# Side-chain replacements in an antibody Fv against a Malikia granosa reductase domain

The target is the reductase C-terminal domain-containing protein from Malikia granosa.

Target sequence: MLQQSRSDQYNLNIQVLGIPLNDVEGIQRGSVESGQFSVFQFSGERLHSVISVNAPRDIKVAKRWLKQGTCPSPDVIADPSVRLDKLERAA

Starting Fv, numbered sequentially along each chain: VH: QVQLQETGGGLVQPGASMKLSCKASGFTLTDYLVYWVRQRPGQGLEWVAWIIPRTGTTDYNDKVKGRATITRDTSSNTAYLQMSSLTSEDTAVYYCARRDEDDDYWGQGTTVTVSS VL: DIVLTQTPLTLPVSPGQRATISCRASQSFSVFSGSELQWYQQKPGQPPKLLVYWVDDLESGVPARFSGSGSGTDFTLTIHPVEPEDFATYFCQQKFRRLYTFGGGTKLEIK

Here is the predicted structure of the unmutated complex.
């Protein structure tokens, strides 16, 4: 049972980039329990789609990565300790 | 409230194995990177292993690779560290910690003493 | 492998003065490698406490007298002014790809 449905304290902001693939495992950051999460789907090494719930930092960088055609490796995205918006520190 | 409680320390014989537990409460383990750090008496901090609980992905310090295994049980919200072939150089306080993008939290540690 | 070298090993200061602790990494990293640098404080008998993450971001509840700076391979923790509760051991820490590395520590002592 999803705890989110019992809280009612969360504002849901759902954003979808690209067209999610059927039957492709995504890389998840966050959770329903925490009230924010993102799912990143890859086609090979390319970022294909992102679903974001209340995760504006993730969606902001994902828009840029899809536009540029580049992104961090799946291992980096899967690591919840990595602040994705910090990976693009000023050069 | 956020808690990490390490258990399983104590006195062990050289060549034996140990299994340390890290019980998490107040948060969902799969939202965080979980890792073990040890501190030998009078010495600095040494990373041991980490796990991404959602995927099961792990890595280890070269000093323990081959004899250490970090695991988790998401249903009990608990992480584990198993080590075999213990020597006196493994005598330390073992800390469990968790980290997300902006913050971390450390348990109080459990002491492992390896002596005959 | 990343080696973090902290200097000095022991830093005697008087309360009210400025303390500067250096951390040098053996390698510099690309934007997409996921590298980051943290500073921890540890007092005897206690677990380490995060002070600074991602080079210069202050952890919640940490006093503004602490600050981090640096880039490339050279990083600094500054404490100004030093207060009596700040005498402790300080560690830098960096994650590079799949590895975590701590510096050897700097003990801040009363002069």
């Amino acid at each position: 049972m999803l705890q989110q449905s019992r809280s009612d304290q969360y504002n849901l902001n759902i954003q979808v980039l690209g067209i999610p693939l059927n039957d492709v495992e995504g890389i998840q950051r966050g959770s329903v329990e925490s009230g924010q999460f993102s799912v990143f789907q890859f086609s090979g090494e390319r970022l294909h789609s992102v679903i974001s719930v209340n995760a504006p930092r993730d969606i902001k960088v994902a828009k840029r990565w899809l536009k540029q055609g580049t992104c961090p490796s799946p291992d980096v995205i899967a690591d919840p300790s990595v602040r994705l918006d910090k990976l693009e520190r000023a050069a | 409230q956020v808690q990490l409680q390490e258990t399983g320390g104590g006195l062990v014989q050289p060549g034996a194995s140990m299994k340390l537990s890290c019980k998490a409460s107040g948060f969902t383990l799969t939202d965080y990177l979980v890792y073990w750090v040890r501190q030998r008496p009078g010495q600095g901090l040494e990373w041991v292993a980490w796990i991404i609980p959602r995927t099961g992905t792990t890595d280890y310090n070269d000093k323990v690779k081959g004899r250490a295994t970090i695991t988790r049980d998401t249903s009990s919200n608990t992480a584990y560290l198993q080590m075999s072939s213990l020597t006196s150089e493994d005598t330390a306080v073992y800390y469990c910690a968790r980290r997300d993008e902006d913050d971390d939290y450390w348990g109080q540690g459990t002491t492992v003493t390896v002596s005959s | 492998d990343i080696v973090l070298t902290q200097t000095p090993l022991t830093l005697p200061v008087s309360p009210g003065q400025r303390a500067t602790i250096s951390c040098r990494a053996s390698q510099s990293f690309s934007v997409f490698s996921g590298s980051e640098l943290q500073w921890y404080q540890q007092k005897p008998g206690q677990p380490p406490k995060l002070l600074v993450y991602w080079v210069d971001d202050l952890e919640s509840g940490v006093p503004a007298r602490f600050s981090g700076s640096g880039s490339g391979t050279d990083f600094t923790l500054t404490i100004h002014p030093v207060e009596p509760e700040d005498f402790a051991t300080y560690f830098c820490q960096q994650k590079f790809r799949r590895l975590y590395t701590f510096g050897g520590g700097t003990k801040l002592e009363i002069k």

All structures and effects here are computed predictions, not measurements, and real binding may differ.

## Heavy R99V and light V31Y

The first design pairs heavy R99V with light V31Y, and the predicted effect is strongly negative. Originally, heavy R99 in CDR-H3 rests against target S81, and light V31 in CDR-L1 against target E88. The variant cannot be placed reliably, and neither replacement can be blamed alone. The starting Fv remains the current lead.

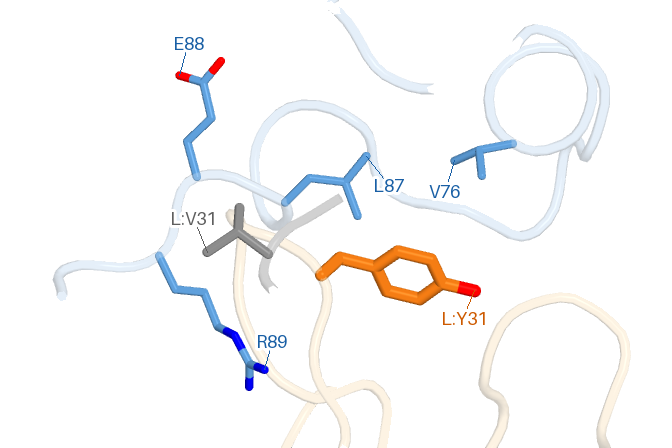
Light V31Y laid onto the earlier pose near target V76, L87, E88 and R89, with the old side chain gray, the new one orange and target residues blue. Dashes in these pictures mark polar contacts in a single prediction; the text follows the consensus of the predictions, so the two can differ.

## Heavy R99V and light E36N

Combining heavy R99V with light E36N also has a strongly negative predicted effect. Both original residues meet target S81, though light E36 in CDR-L1 only grazes it. No dependable complex emerges. Valine may be too short to fill the arginine's space, but it again comes with a second change.

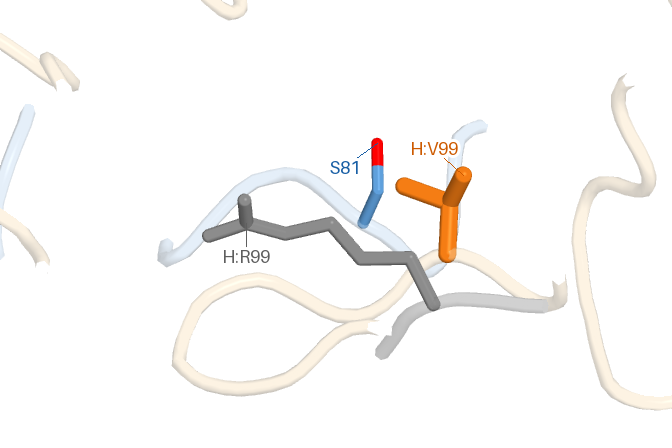
Heavy R99V laid onto the earlier pose beside target S81.

## Heavy D104E and light K95R

For heavy D104E with light K95R, the predicted effect is negative. Heavy D104 in CDR-H3 has no consistent target contact, while light K95 in CDR-L3 forms a salt bridge with target D79. Both replacements preserve charge, yet the docking becomes uncertain, so side-chain length or shape may matter too.

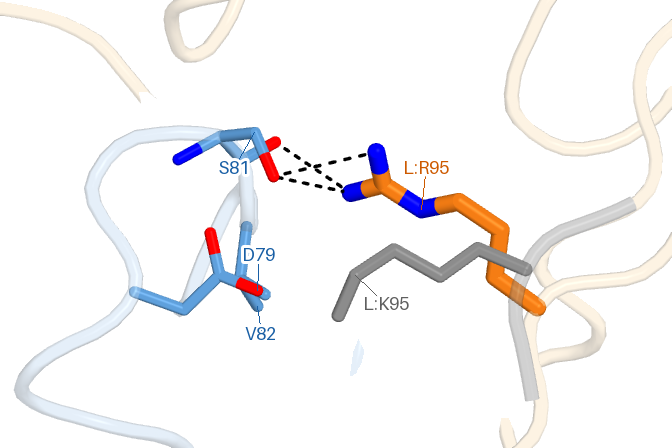
Light K95R with target D79, S81 and V82.

## Heavy L33K and heavy R99N

Heavy L33K plus heavy R99N gives a large negative predicted effect. Heavy L33 in CDR-H1 and heavy R99 both lie against target S81, and the variant finds no reliable placement. Burying a lysine's charge or shortening the arginine could each spoil that fit.

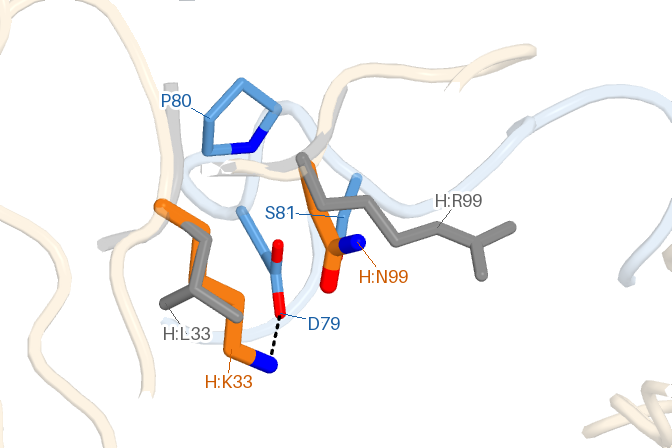
Heavy L33K and R99N with target D79, P80 and S81.

## Heavy I52R and heavy D100V

With heavy I52R and heavy D100V, the predicted effect is strongly negative. Heavy I52 in CDR-H2 sits against target D79 and P80, and heavy D100 in CDR-H3 brushes target P80 and S81. The new contacts are uncertain. Despite the acid nearby, arginine may be too long for this spot.

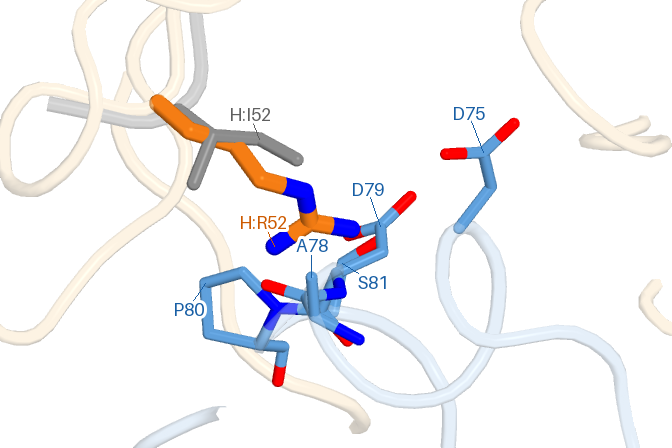
Heavy I52R laid onto the earlier pose near target D75 and A78 to S81.

## Heavy I52N and heavy D100N

Heavy I52N and heavy D100N change the same positions, and the predicted effect is positive. Heavy N52 trades isoleucine's nonpolar contacts for a hydrogen bond to the backbone of target A78, a job that suits a short amide. Heavy N100 still only brushes target P80 and S81, while light W54 in CDR-L2 gains contact with target V82.

The hydrogen bond is a plausible reason, though removing the aspartate's charge could also help. Both replacements enter the current lead.

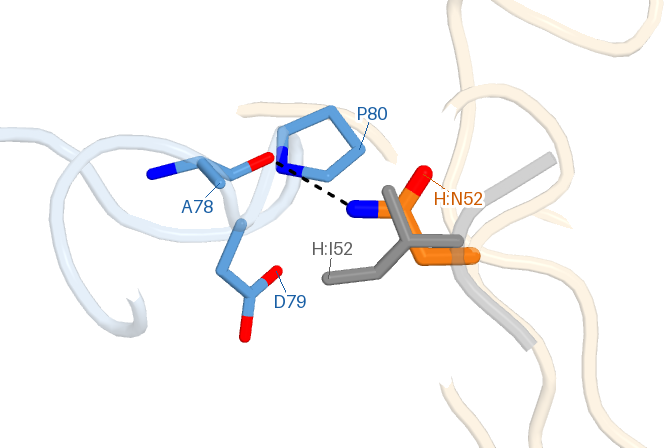
Heavy I52N with target A78, D79 and P80.

## Heavy N100D, light V31Y and light F32W

This design combines heavy N100D, light V31Y and light F32W, with a strongly negative predicted effect. In the current lead, light V31 has no stable contact, but light F32 nestles among target C71, P72 and L87 to A90, with a backbone hydrogen bond to target E88. The variant enlarges two neighbours and restores a charge near target P80. Without a trustworthy complex, the contacts cannot say which matters.

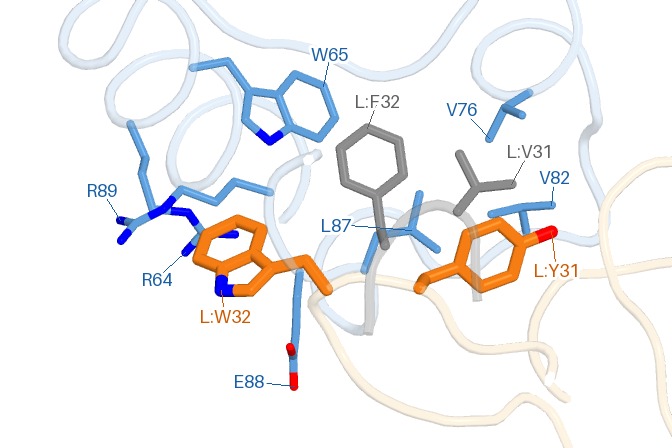
Light F32W and V31Y laid onto the earlier pose near target W65, V76, L87 and R89.

## Heavy N52S and light S33R

The predicted effect of heavy N52S with light S33R is strongly negative. Serine may not reach the target A78 backbone as asparagine does. Light S33 has no regular partner, but arginine adds bulk and charge beside the closely fitted light F32. Both explanations are tentative, since the variant's placement is unresolved.

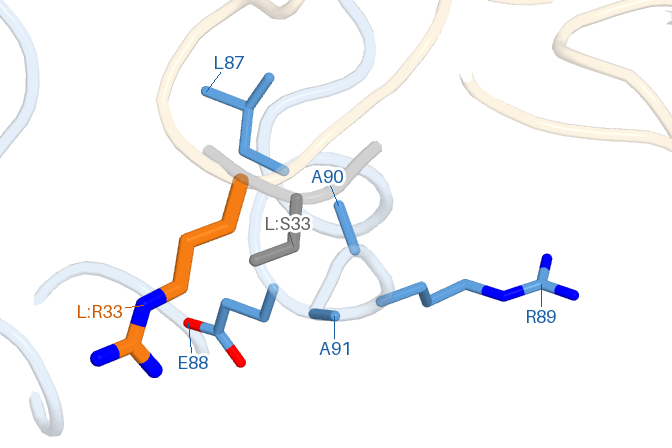
Light S33R with target L87 to A91.

## Light G34E and light Y100V

Light G34E and light Y100V together have a negative predicted effect. In CDR-L1, light E34 makes fuller contact with target K86 than glycine does, but brings its charge close to target E88. In CDR-L3, valine loses the tyrosine's faint contact with target S81. Repulsion or that loss may outweigh gains elsewhere, such as heavy L33 meeting target D79.

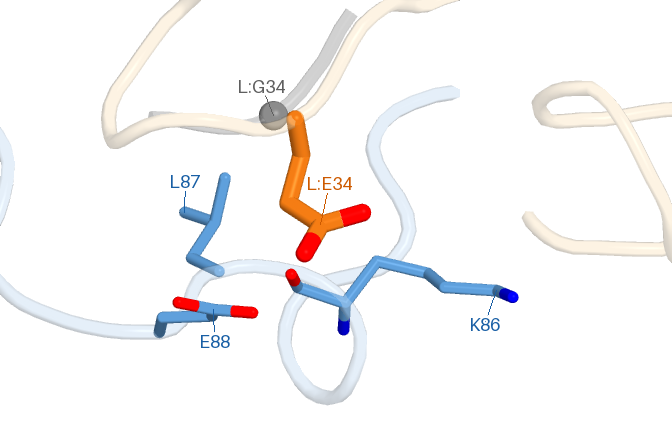
Light G34E with target K86, L87 and E88.

## Heavy R54L, light F32D and light D57G

Making heavy R54L, light F32D and light D57G at once gives a negative predicted effect. Heavy L54 in CDR-H2 still touches target Q28 but loses the hydrogen bond to the target G30 backbone. Light D32 meets only target V76, giving up the ring's broad contact, and light G57 in CDR-L2 drops a salt bridge with target K86. New hydrogen bonds from heavy D31 to target S34 and the S31 backbone apparently do not compensate.

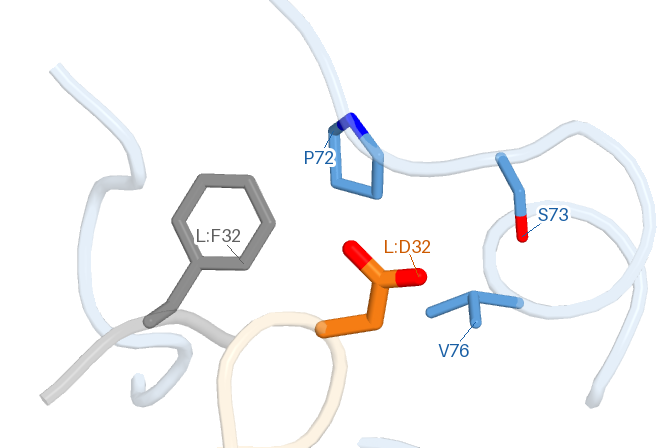
Light F32D near target P72, S73 and V76, with the old binder laid onto the new pose.

## Heavy D31T and heavy D102E

For heavy D31T with heavy D102E, the predicted effect is large and negative. In CDR-H1, threonine loses the aspartate's hydrogen bond to target S31 and only skims the surface. In CDR-H3, heavy D102 forms salt bridges with target R57 and R83, whereas the longer glutamate keeps only the latter. These polar links seem worth more than the contacts gained with target D79 and T70.

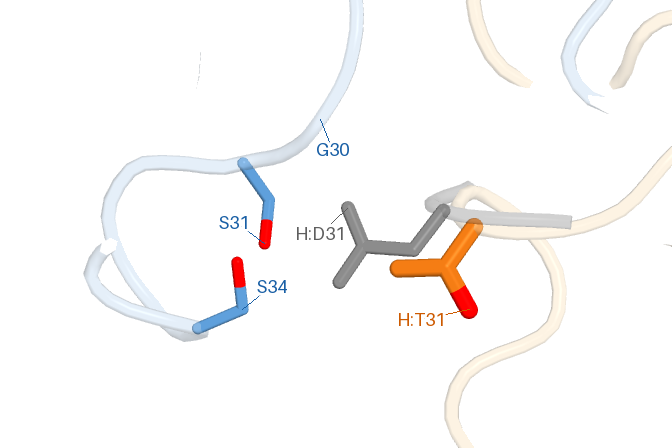
Heavy D31T with target G30, S31 and S34.

## Light F32W and light S33G

Light F32W paired with light S33G has a positive predicted effect. The larger ring keeps target C71, P72, L87 and R89 and reaches W65 and T70, while giving up target E88 and A90. Light G33 lightly touches target L87 and E88.

Tryptophan plausibly covers this partly hydrophobic patch better, and glycine's flexibility may help it settle, though their contributions are not separated. Both join the current lead.

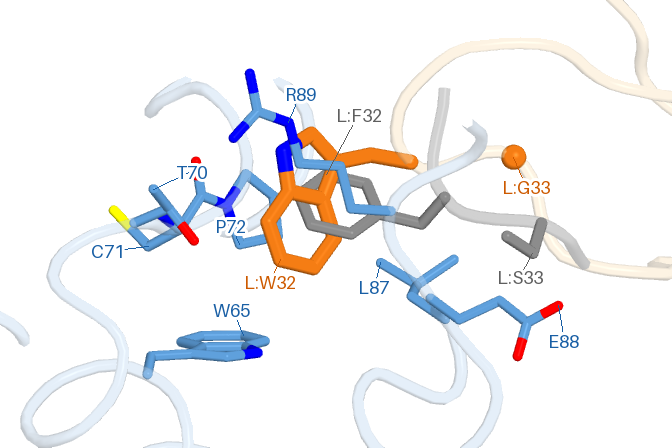
Light F32W and S33G with target W65, T70 to P72 and L87 to R89.

## Heavy L33D and heavy R54Y

Heavy L33D and heavy R54Y produce a strongly negative predicted effect. The variant has no well-defined docking. Aspartate puts a charge where leucine meets target S81, perhaps repelling target D79, and tyrosine may be unable to reproduce the arginine's hydrogen bond to the target G30 backbone.

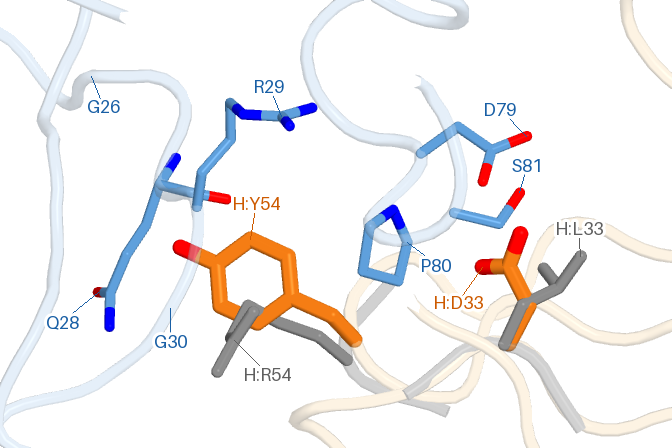
Heavy R54Y and L33D laid onto the earlier pose near target Q28 to G30 and D79 to S81.

## Heavy N100W, light V31Y and light E59Y

With heavy N100W, light V31Y and light E59Y, the predicted effect is positive. Where asparagine hardly reaches the target, heavy W100 spans target G30, S34, Q36 and P80. Light Y31 exchanges valine's glancing contact with target A90 for a seat against target P72 and V76 and a hydrogen bond to the S73 backbone. Light position 59 in CDR-L2 has no lasting contact before or after.

Elsewhere, light Y53 gains a hydrogen bond to target R83, while light D57 loses a salt bridge to it. The rings at heavy 100 and light 31 probably help by filling underused space. Light V31Y also appears in two much poorer designs, so its value may depend on what accompanies it. All three replacements are kept.

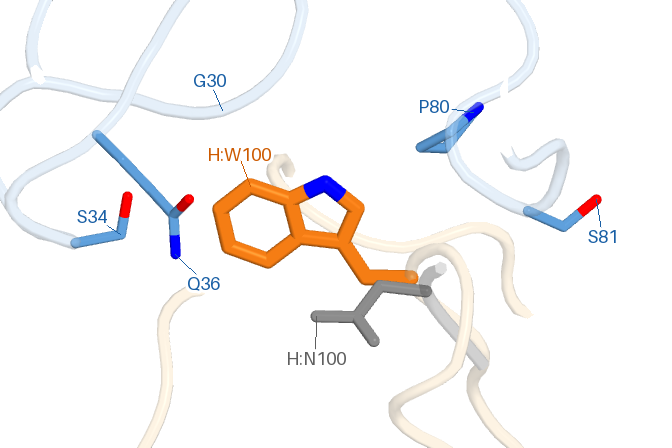
Heavy N100W with target G30, S34, Q36, P80 and S81.

## Heavy R99E and light D57Y

The predicted effect of heavy R99E with light D57Y is strongly negative. Glutamate reverses the charge beside target S81, and tyrosine cannot keep the salt bridge to target K86. Either could explain why no reliable complex appears, and the current lead stands.

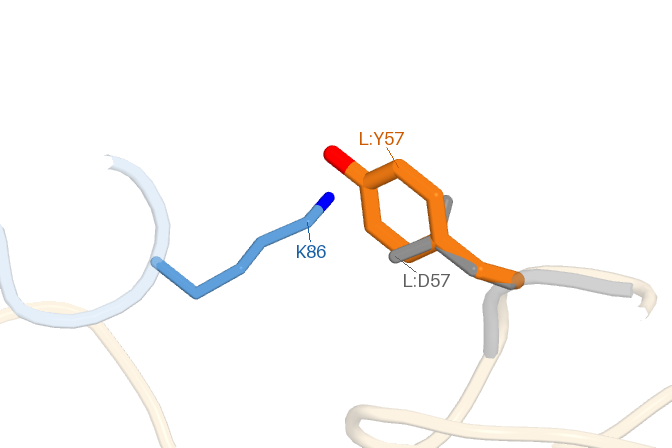
Light D57Y laid onto the earlier pose beside target K86.

## What this target wants from a binder

The best design carries heavy I52N and D100W with light V31Y, F32W, S33G and E59Y, and is predicted to be far better than the start.

Final sequence: VH: QVQLQETGGGLVQPGASMKLSCKASGFTLTDYLVYWVRQRPGQGLEWVAWINPRTGTTDYNDKVKGRATITRDTSSNTAYLQMSSLTSEDTAVYYCARRWEDDDYWGQGTTVTVSS VL: DIVLTQTPLTLPVSPGQRATISCRASQSFSYWGGSELQWYQQKPGQPPKLLVYWVDDLYSGVPARFSGSGSGTDFTLTIHPVEPEDFATYFCQQKFRRLYTFGGGTKLEIK

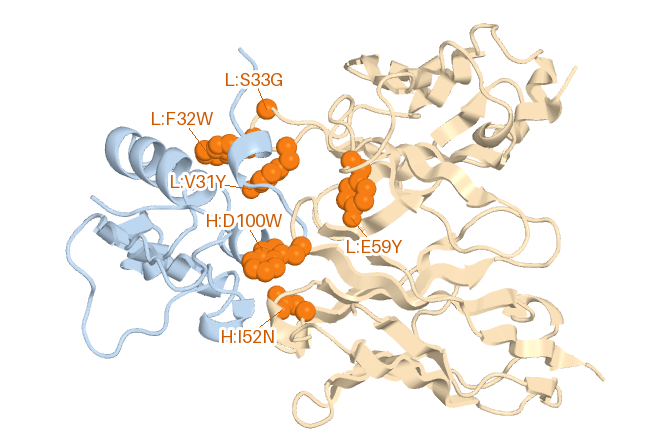
The whole final complex, with the target pale blue, the binder pale orange and side chains that differ from the start as orange spheres.

The predictions favor large aromatics at three places: tryptophan at heavy 100 between target G30 and P80, tyrosine at light 31 against target P72 and V76, and tryptophan at light 32 against target C71 and L87, with glycine following it. Around target A78 to S81, they favor asparagine at heavy 52 alongside the original heavy L33, heavy R99 and light K95.

They also favor keeping the polar network. Heavy D31 and R54 hydrogen-bond to the target's Q28 to S31 stretch. Acids meet the target's basic residues: heavy E101 pairs with target R29 and R57, heavy D102 with target R57 and R83, and light D57 with target K86.

Every design changes several residues, so the cautions are inferences. The predictions argue against replacing heavy R99, charging heavy 33, putting an acid at light 32 or near target E88, and assuming that a same-charge replacement will preserve a salt bridge.